How does a binder grip a surface where small nonpolar patches lie among charged side chains? This site, on a PucR C-terminal helix-turn-helix domain-containing protein from Mycobacteriales, mixes both across helices and loops rich in arginine. Covering it means displacing water without leaving polar groups short of partners.

Target: MLDTLGPLASDTANDARLRETLRVFLQAGSSYTAAAEKLLLHPNSVRYRVNRAIERRARPIGEDRLEVELALLACKHFQQAVLQAG

Starting nanobody: QVQLQESGGGLVQAGGSLRLSCAASGTILSGYIMGWYRQAPGKQREWVAGISFRGIINYADFVKGRFTISRDNAKNTVFLQMNSLKPEDTAVYYCNRYSVDYGKPLDPWGKGTQVTVSS

Here is the predicted structure of the unmutated complex.
Amino acid sequence: MLDTLGPLASDTANDARLRETLRVFLQAGSSYTAAAEKLLLHPNSVRYRVNRAIERRARPIGEDRLEVELALLACKHFQQAVLQAG
Amino acid sequence: QVQLQESGGGLVQAGGSLRLSCAASGTILSGYIMGWYRQAPGKQREWVAGISFRGIINYADFVKGRFTISRDNAKNTVFLQMNSLKPEDTAVYYCNRYSVDYGKPLDPWGKGTQVTVSS
């Protein structure tokens, strides 16, 4: 699961923001406009973060899209569990 | 027109090493994420390693520290150093580039370079 995201799986606030933006973008059918609406961001900000996430992973999202979406969801769930413990 | 040429393959015994090269013309590779892929007979082409324009690197799980991707922007070339080769690494190896706006490699696949690892 963490290997699917490579460097994007790092435990930093910046990578967490990139992961969430990428997750919403993919869930929205790879639409910057739709993701921007859900994230309450400008579409240019979504495009920038998605591009950074893809570059951070150093691998295009193609045949492994489902694996990527599952890994992003898993990271989100783990982060929520940690916050609930705190 | 963009042309990518793979080279450096050959026949080696298990445990051996090879260094593959991917030289480009018609584009400057430093602005792109570069990847190595491989395809064994009768199988789908699979991603092996990638390197971003900022030097961020990722590898497929089966690499397990045996391969190293690198780039030389002055030579407009990307390399794959392959160590501790196993028979299951036998395949034709290809390079390609991507932009972040595509889910697929940008260029037609080249001829590749054959890597054959014997027991």

Numbering runs sequentially along each chain and follows no antibody scheme. At the start, the binder's CDR2 loop lies against target E55 and P7, CDR1 meets target I54, E55 and A58, and CDR3 reaches target R47, N51 and P60. Every structure and outcome here is a prediction, with no measured affinity behind it. Each step makes substitutions in the template, the best design so far.

## Step 1: CDR2 and CDR3

How does N58->L + V100->A + D101->Y compare with the start?

Result: It scores below the start, which remains the template. Binder N58 had hydrogen-bonded to the backbone of target R57, V100 had rested on target N51, and D101 had formed a salt bridge with target R47. The new side chains cannot reproduce that hydrogen bond or salt bridge, a plausible cost, but the variant cannot be placed reliably.

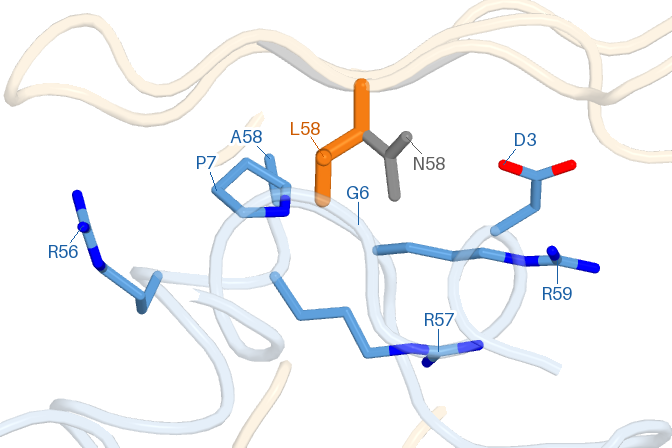
N58->L overlaid on the earlier pose near target P7 and R57, with the old side chain gray, the new one orange and target residues blue. Each close-up shows one of several predicted models, with close polar atoms joined by dashes; the text follows the consensus of the predictions, so the two can differ.

## Step 2: Positions 56 and 105

What follows from I56->T + P105->M?

Result: The pair scores above the template and replaces it. Binder T56 keeps isoleucine's contacts with target P7 and R56 but leaves target E55, while binder Y102 gains target S30. Position 105 has no lasting contact before or after. Threonine may suit these polar surroundings, though neither substitution is tested alone.

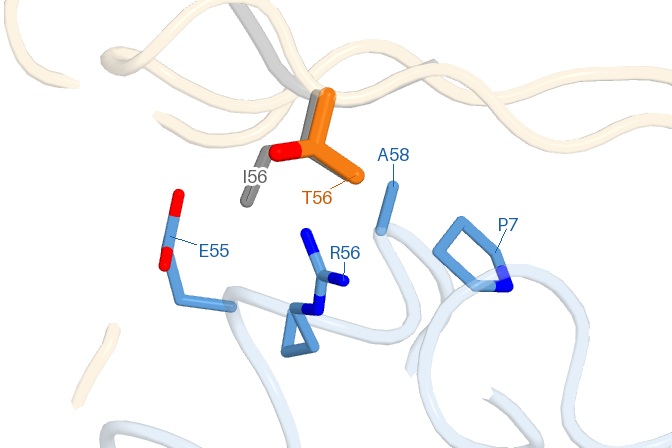
I56->T beside target P7, E55, R56 and A58.

## Step 3: Positions 33 and 52

Where does I33->V + S52->N land?

Result: It scores far below the template and is dropped. Binder I33 had lain against target I54 and A58, and binder S52 had hydrogen-bonded to target E55. Shortening one side chain and lengthening the other might spoil that fit, but no dependable pose emerges to show it.

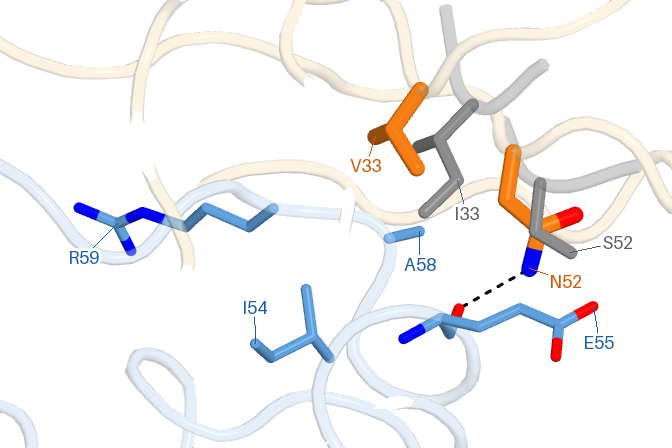
I33->V + S52->N near target I54, E55, A58 and R59.

## Step 4: Position 50

What does G50->T do?

Result: Threonine scores far below glycine, which stays. Binder G50 only grazes target A58, and the variant's placement is uncertain. There may be no room for a branched side chain here, or the backbone may need glycine's flexibility.

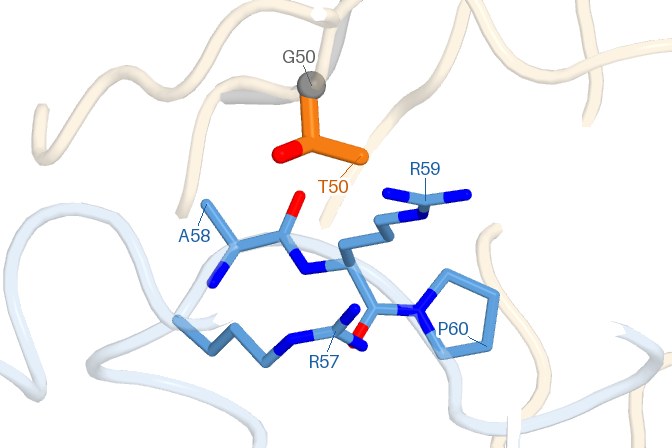
G50->T overlaid on the earlier pose near target R57, A58, R59 and P60.

## Step 5: Position 100

How does V100->I fare?

Result: It scores about level with the template, so valine stays. Binder V100 merely brushes target N51, whereas isoleucine settles against it. Extra nonpolar contact with this polar residue appears to be worth little by itself.

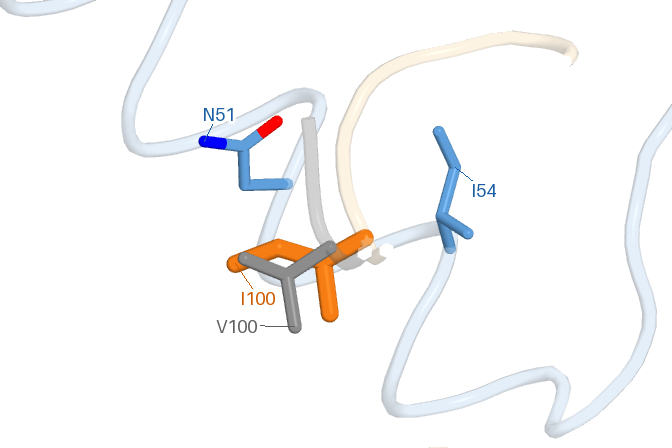
V100->I beside target N51 and I54.

## Step 6: Position 103

What is the effect of G103->R?

Result: This design scores far above the template and takes its place. Glycine had hardly reached target I54 and P60; arginine lies against target I54 and hydrogen-bonds to target Y32. Its hydrocarbon stem and polar tip probably suit this mixed patch. Elsewhere, binder S52 gains target A58, binder V100 gains target I54, and binder D101 hydrogen-bonds to target N51, while binder Y102 loses target F25, S30 and R65.

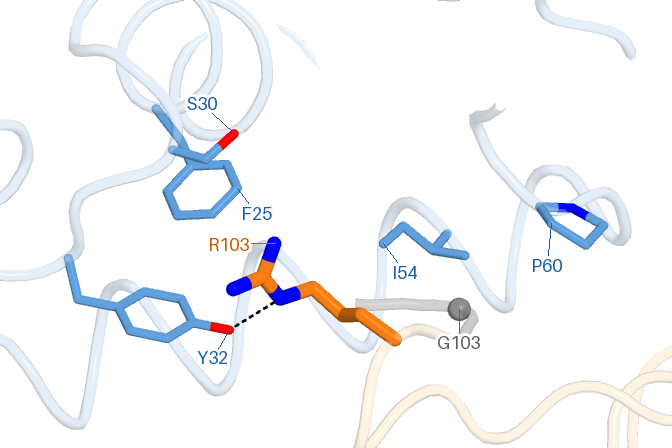
G103->R among target F25, S30, Y32, I54 and P60.

## Step 7: Positions 51, 52 and 98

What comes of I51->M + S52->Y + Y98->W?

Result: The trio scores below the template and is set aside. The new residues keep most of the old contacts, although binder Y52 loses target A58. Neighbouring binder F53 and R54 stop packing against target E55, suggesting that added bulk displaces CDR2.

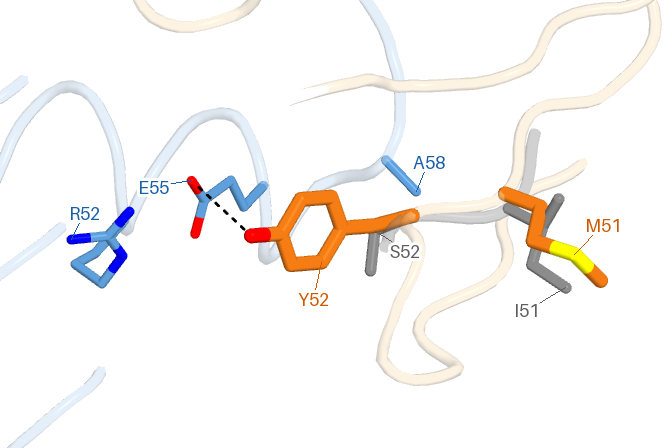
I51->M + S52->Y near target R52, E55 and A58.

## Step 8: CDR1 and CDR3

How does I33->L + V100->I + Y102->R compare?

Result: Scoring above the template, it is carried forward. Binder residue 33 keeps target A58 but trades target I54 and E55 for R59 and P60. Binder I100 covers target N51, I54 and E55 as valine did, and position 102 has no stable contact either way. Leucine's shift toward the target loop may explain the gain, but it is not isolated.

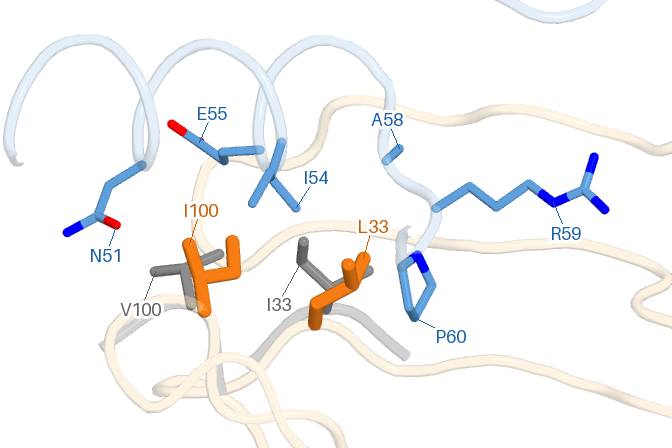
I33->L + V100->I against target N51, I54, E55, A58, R59 and P60.

## Step 9: All three CDRs

What happens with L33->Y + S52->A + Y98->H?

Result: The combination scores far below the template and is discarded. Binder L33 had covered target A58 through P60, and binder Y98 had touched target P60. Alanine cannot supply serine's side-chain hydrogen bond to target E55. Without a trustworthy pose, the cause remains open.

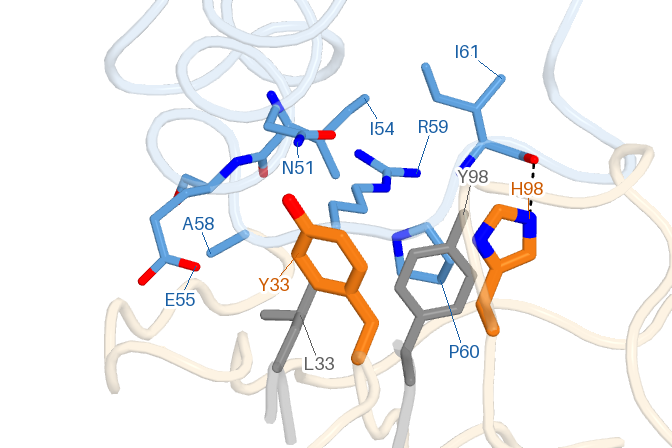
L33->Y + Y98->H near target I54, A58, R59 and P60.

## Step 10: CDR1 and CDR2

Where does L33->M + S52->N stand?

Result: It scores below the template, which holds. Methionine keeps leucine's partners. Binder N52 hydrogen-bonds to the backbone of target E55, replacing serine's bond to that residue, and binder T56 loses target A58. The altered CDR2 geometry or methionine's flexibility could be responsible.

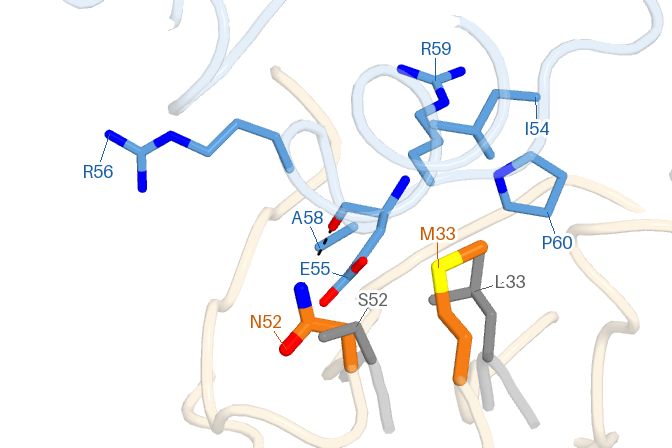
L33->M + S52->N beside target E55, A58, R59 and P60.

## Step 11: Position 33

What does L33->F change?

Result: Phenylalanine scores far below leucine and is not kept. It still meets target A58, R59 and P60, and binder N58 even gains target A58, so the contacts do not explain the drop. A rigid ring may fit this space poorly.

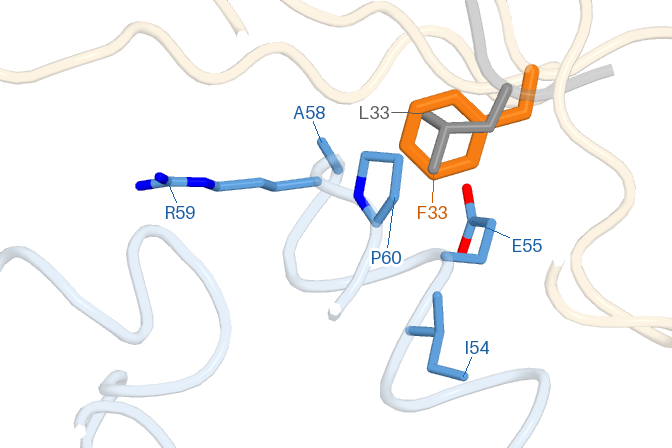
L33->F against target A58, R59 and P60.

## Step 12: Within CDR3

How does Y98->T + I100->L + R103->Y turn out?

Result: The template stays, as this variant scores far below it. Binder T98 and L100 keep the old partners, with L100 adding a backbone hydrogen bond to target N51, while binder D101 loses its own bond there. Binder Y103 covers target F25, I54 and I61 but hydrogen-bonds to target S30 instead of Y32. The new polar contacts may be poor replacements for the old.

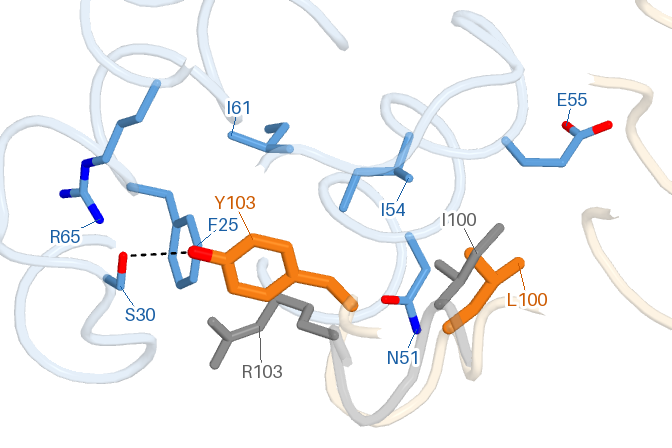
I100->L + R103->Y among target F25, S30, N51, I54 and I61.

## Step 13: Position 57

What does I57->T bring?

Result: The two designs score about alike, and the template is unchanged. Either side chain only skims target P7 and A58, which probably explains the indifference.

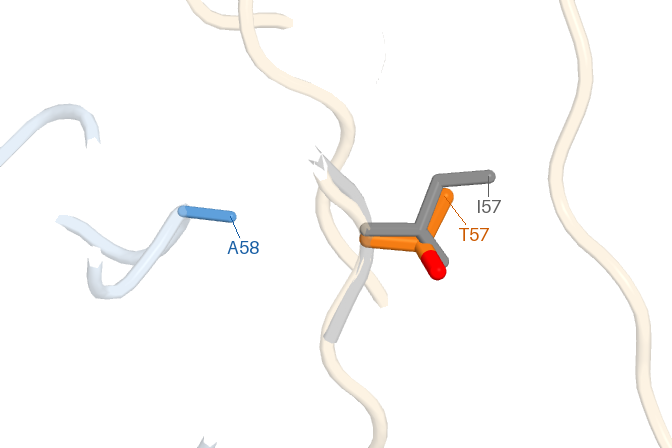
I57->T near target A58.

## Step 14: Position 53

How does the design respond to F53->I?

Result: It scores roughly even with the template, so phenylalanine remains. Isoleucine largely gives up the ring's contact with target E55, while binder S52 gains target A58. The ring seems dispensable.

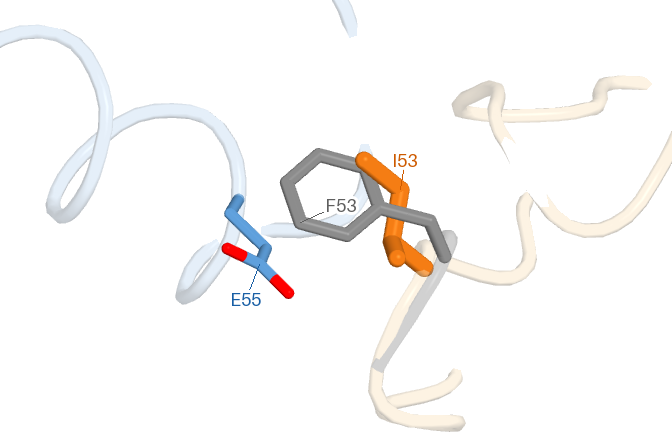
F53->I beside target E55.

## Step 15: Position 58

What is the outcome of N58->R?

Result: Arginine scores below asparagine and is left behind. It keeps the hydrogen bond to the backbone of target R57, adds one to that of target D3, and packs more widely. However, it brings positive charge near target R57, and binder R54 loses its salt bridge with target E55. These electrostatic costs may outweigh the added contact.

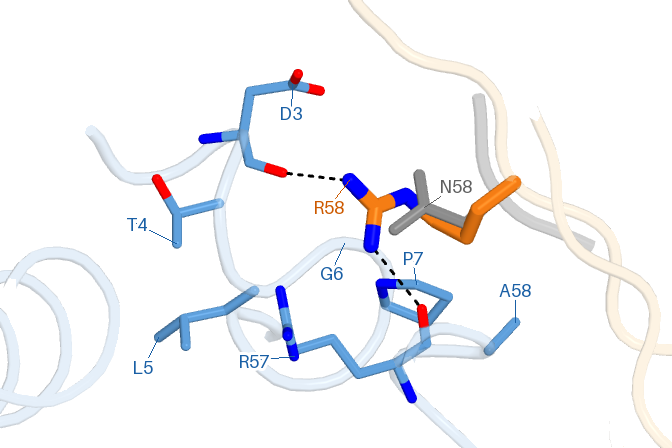
N58->R among target D3, G6, P7, R57 and A58.

## Step 16: Positions 31 and 107

Where does G31->R + D107->G leave the design?

Result: It scores on a par with the template and is not adopted. Neither position holds a steady target contact before or after, though binder N58 gains target A58. The charge changes are probably too remote to matter.

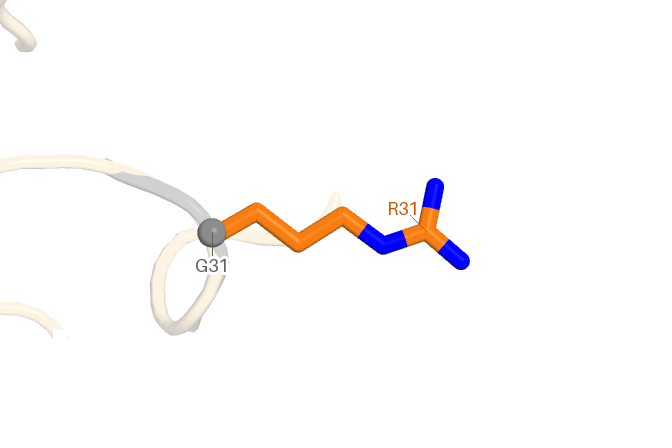
G31->R, with no target residue close enough to draw.

## Step 17: Positions 52 and 103

What results from S52->N + R103->I?

Result: Together they score far below the template, and neither is kept. Binder I103 still touches target F25 and I54 but cannot hydrogen-bond to target Y32. Binder N52 again bonds to the backbone of target E55, and CDR2 loses packing against target E55 and P7. Both substitutions may contribute.

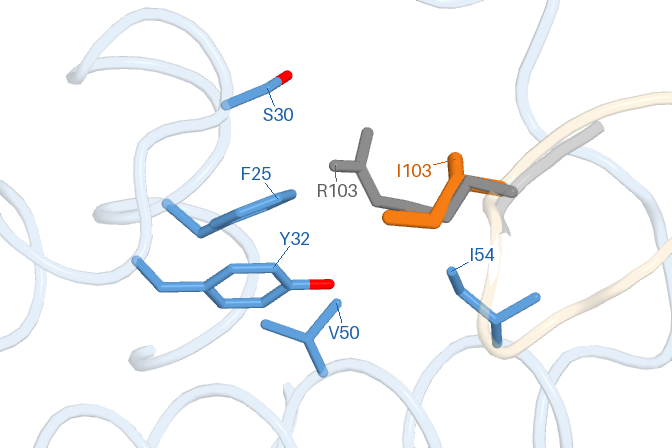
R103->I near target F25, Y32 and I54.

## Step 18: Position 100

How does I100->Q perform?

Result: Glutamine scores far below isoleucine, which is retained. It keeps target N51 but loses target I54 and E55. Binder D101 also loses its bonds to target R47 and N51, and binder R103 its bond to target Y32. Nonpolar packing here may hold CDR3 in position for those polar contacts.

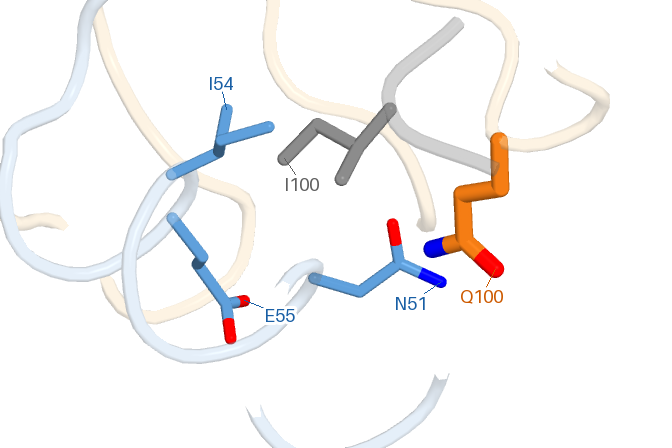
I100->Q beside target N51, I54 and E55.

## What this target wants

The best design comes from step 8 and scores far above the start, with a confidently predicted interface. It carries I33->L + I56->T + V100->I + Y102->R + G103->R + P105->M.

Final nanobody: QVQLQESGGGLVQAGGSLRLSCAASGTILSGYLMGWYRQAPGKQREWVAGISFRGTINYADFVKGRFTISRDNAKNTVFLQMNSLKPEDTAVYYCNRYSIDRRKMLDPWGKGTQVTVSS

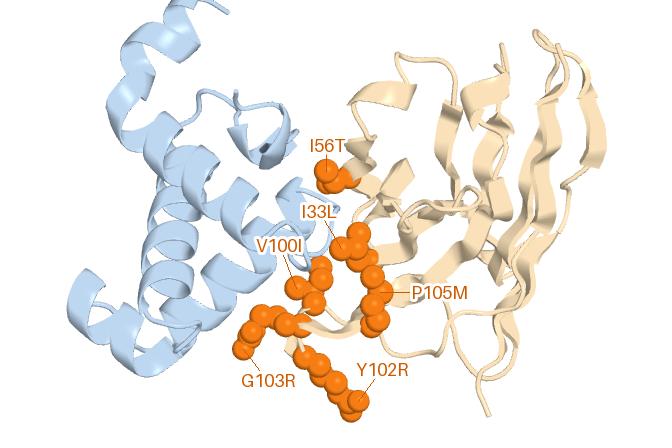
The whole final complex, with the target pale blue, the binder pale orange and side chains that differ from the start as orange spheres.

In CDR3, the predictions favor arginine at binder position 103, lying across target F25 and I54 and hydrogen-bonding to target Y32. This is the clearest gain from a single substitution. They also favor valine or isoleucine at binder position 100, over target N51 and I54, with binder D101 paired to target R47.

Elsewhere, the preferred binder has leucine at 33 against the target's A58 to P60 loop, which binder W47 and Y98 also touch. Binder S52 and R54 offer target E55 a small hydrogen-bond donor and a positive charge, while binder T56 and N58 sit on target P7, the latter bonding to the backbone of target R57. Support for binder S52, T56, Y98 and D101 comes only from combined substitutions, and binder W47 and R54 are never varied.

Binder positions 31, 53, 57 and 107 tolerate the substitutions tried. The predictions argue against an aromatic ring at 33, threonine in place of glycine at 50, larger side chains at 52, arginine at 58, glutamine at 100, and changes at 103 that give up the hydrogen bond to target Y32.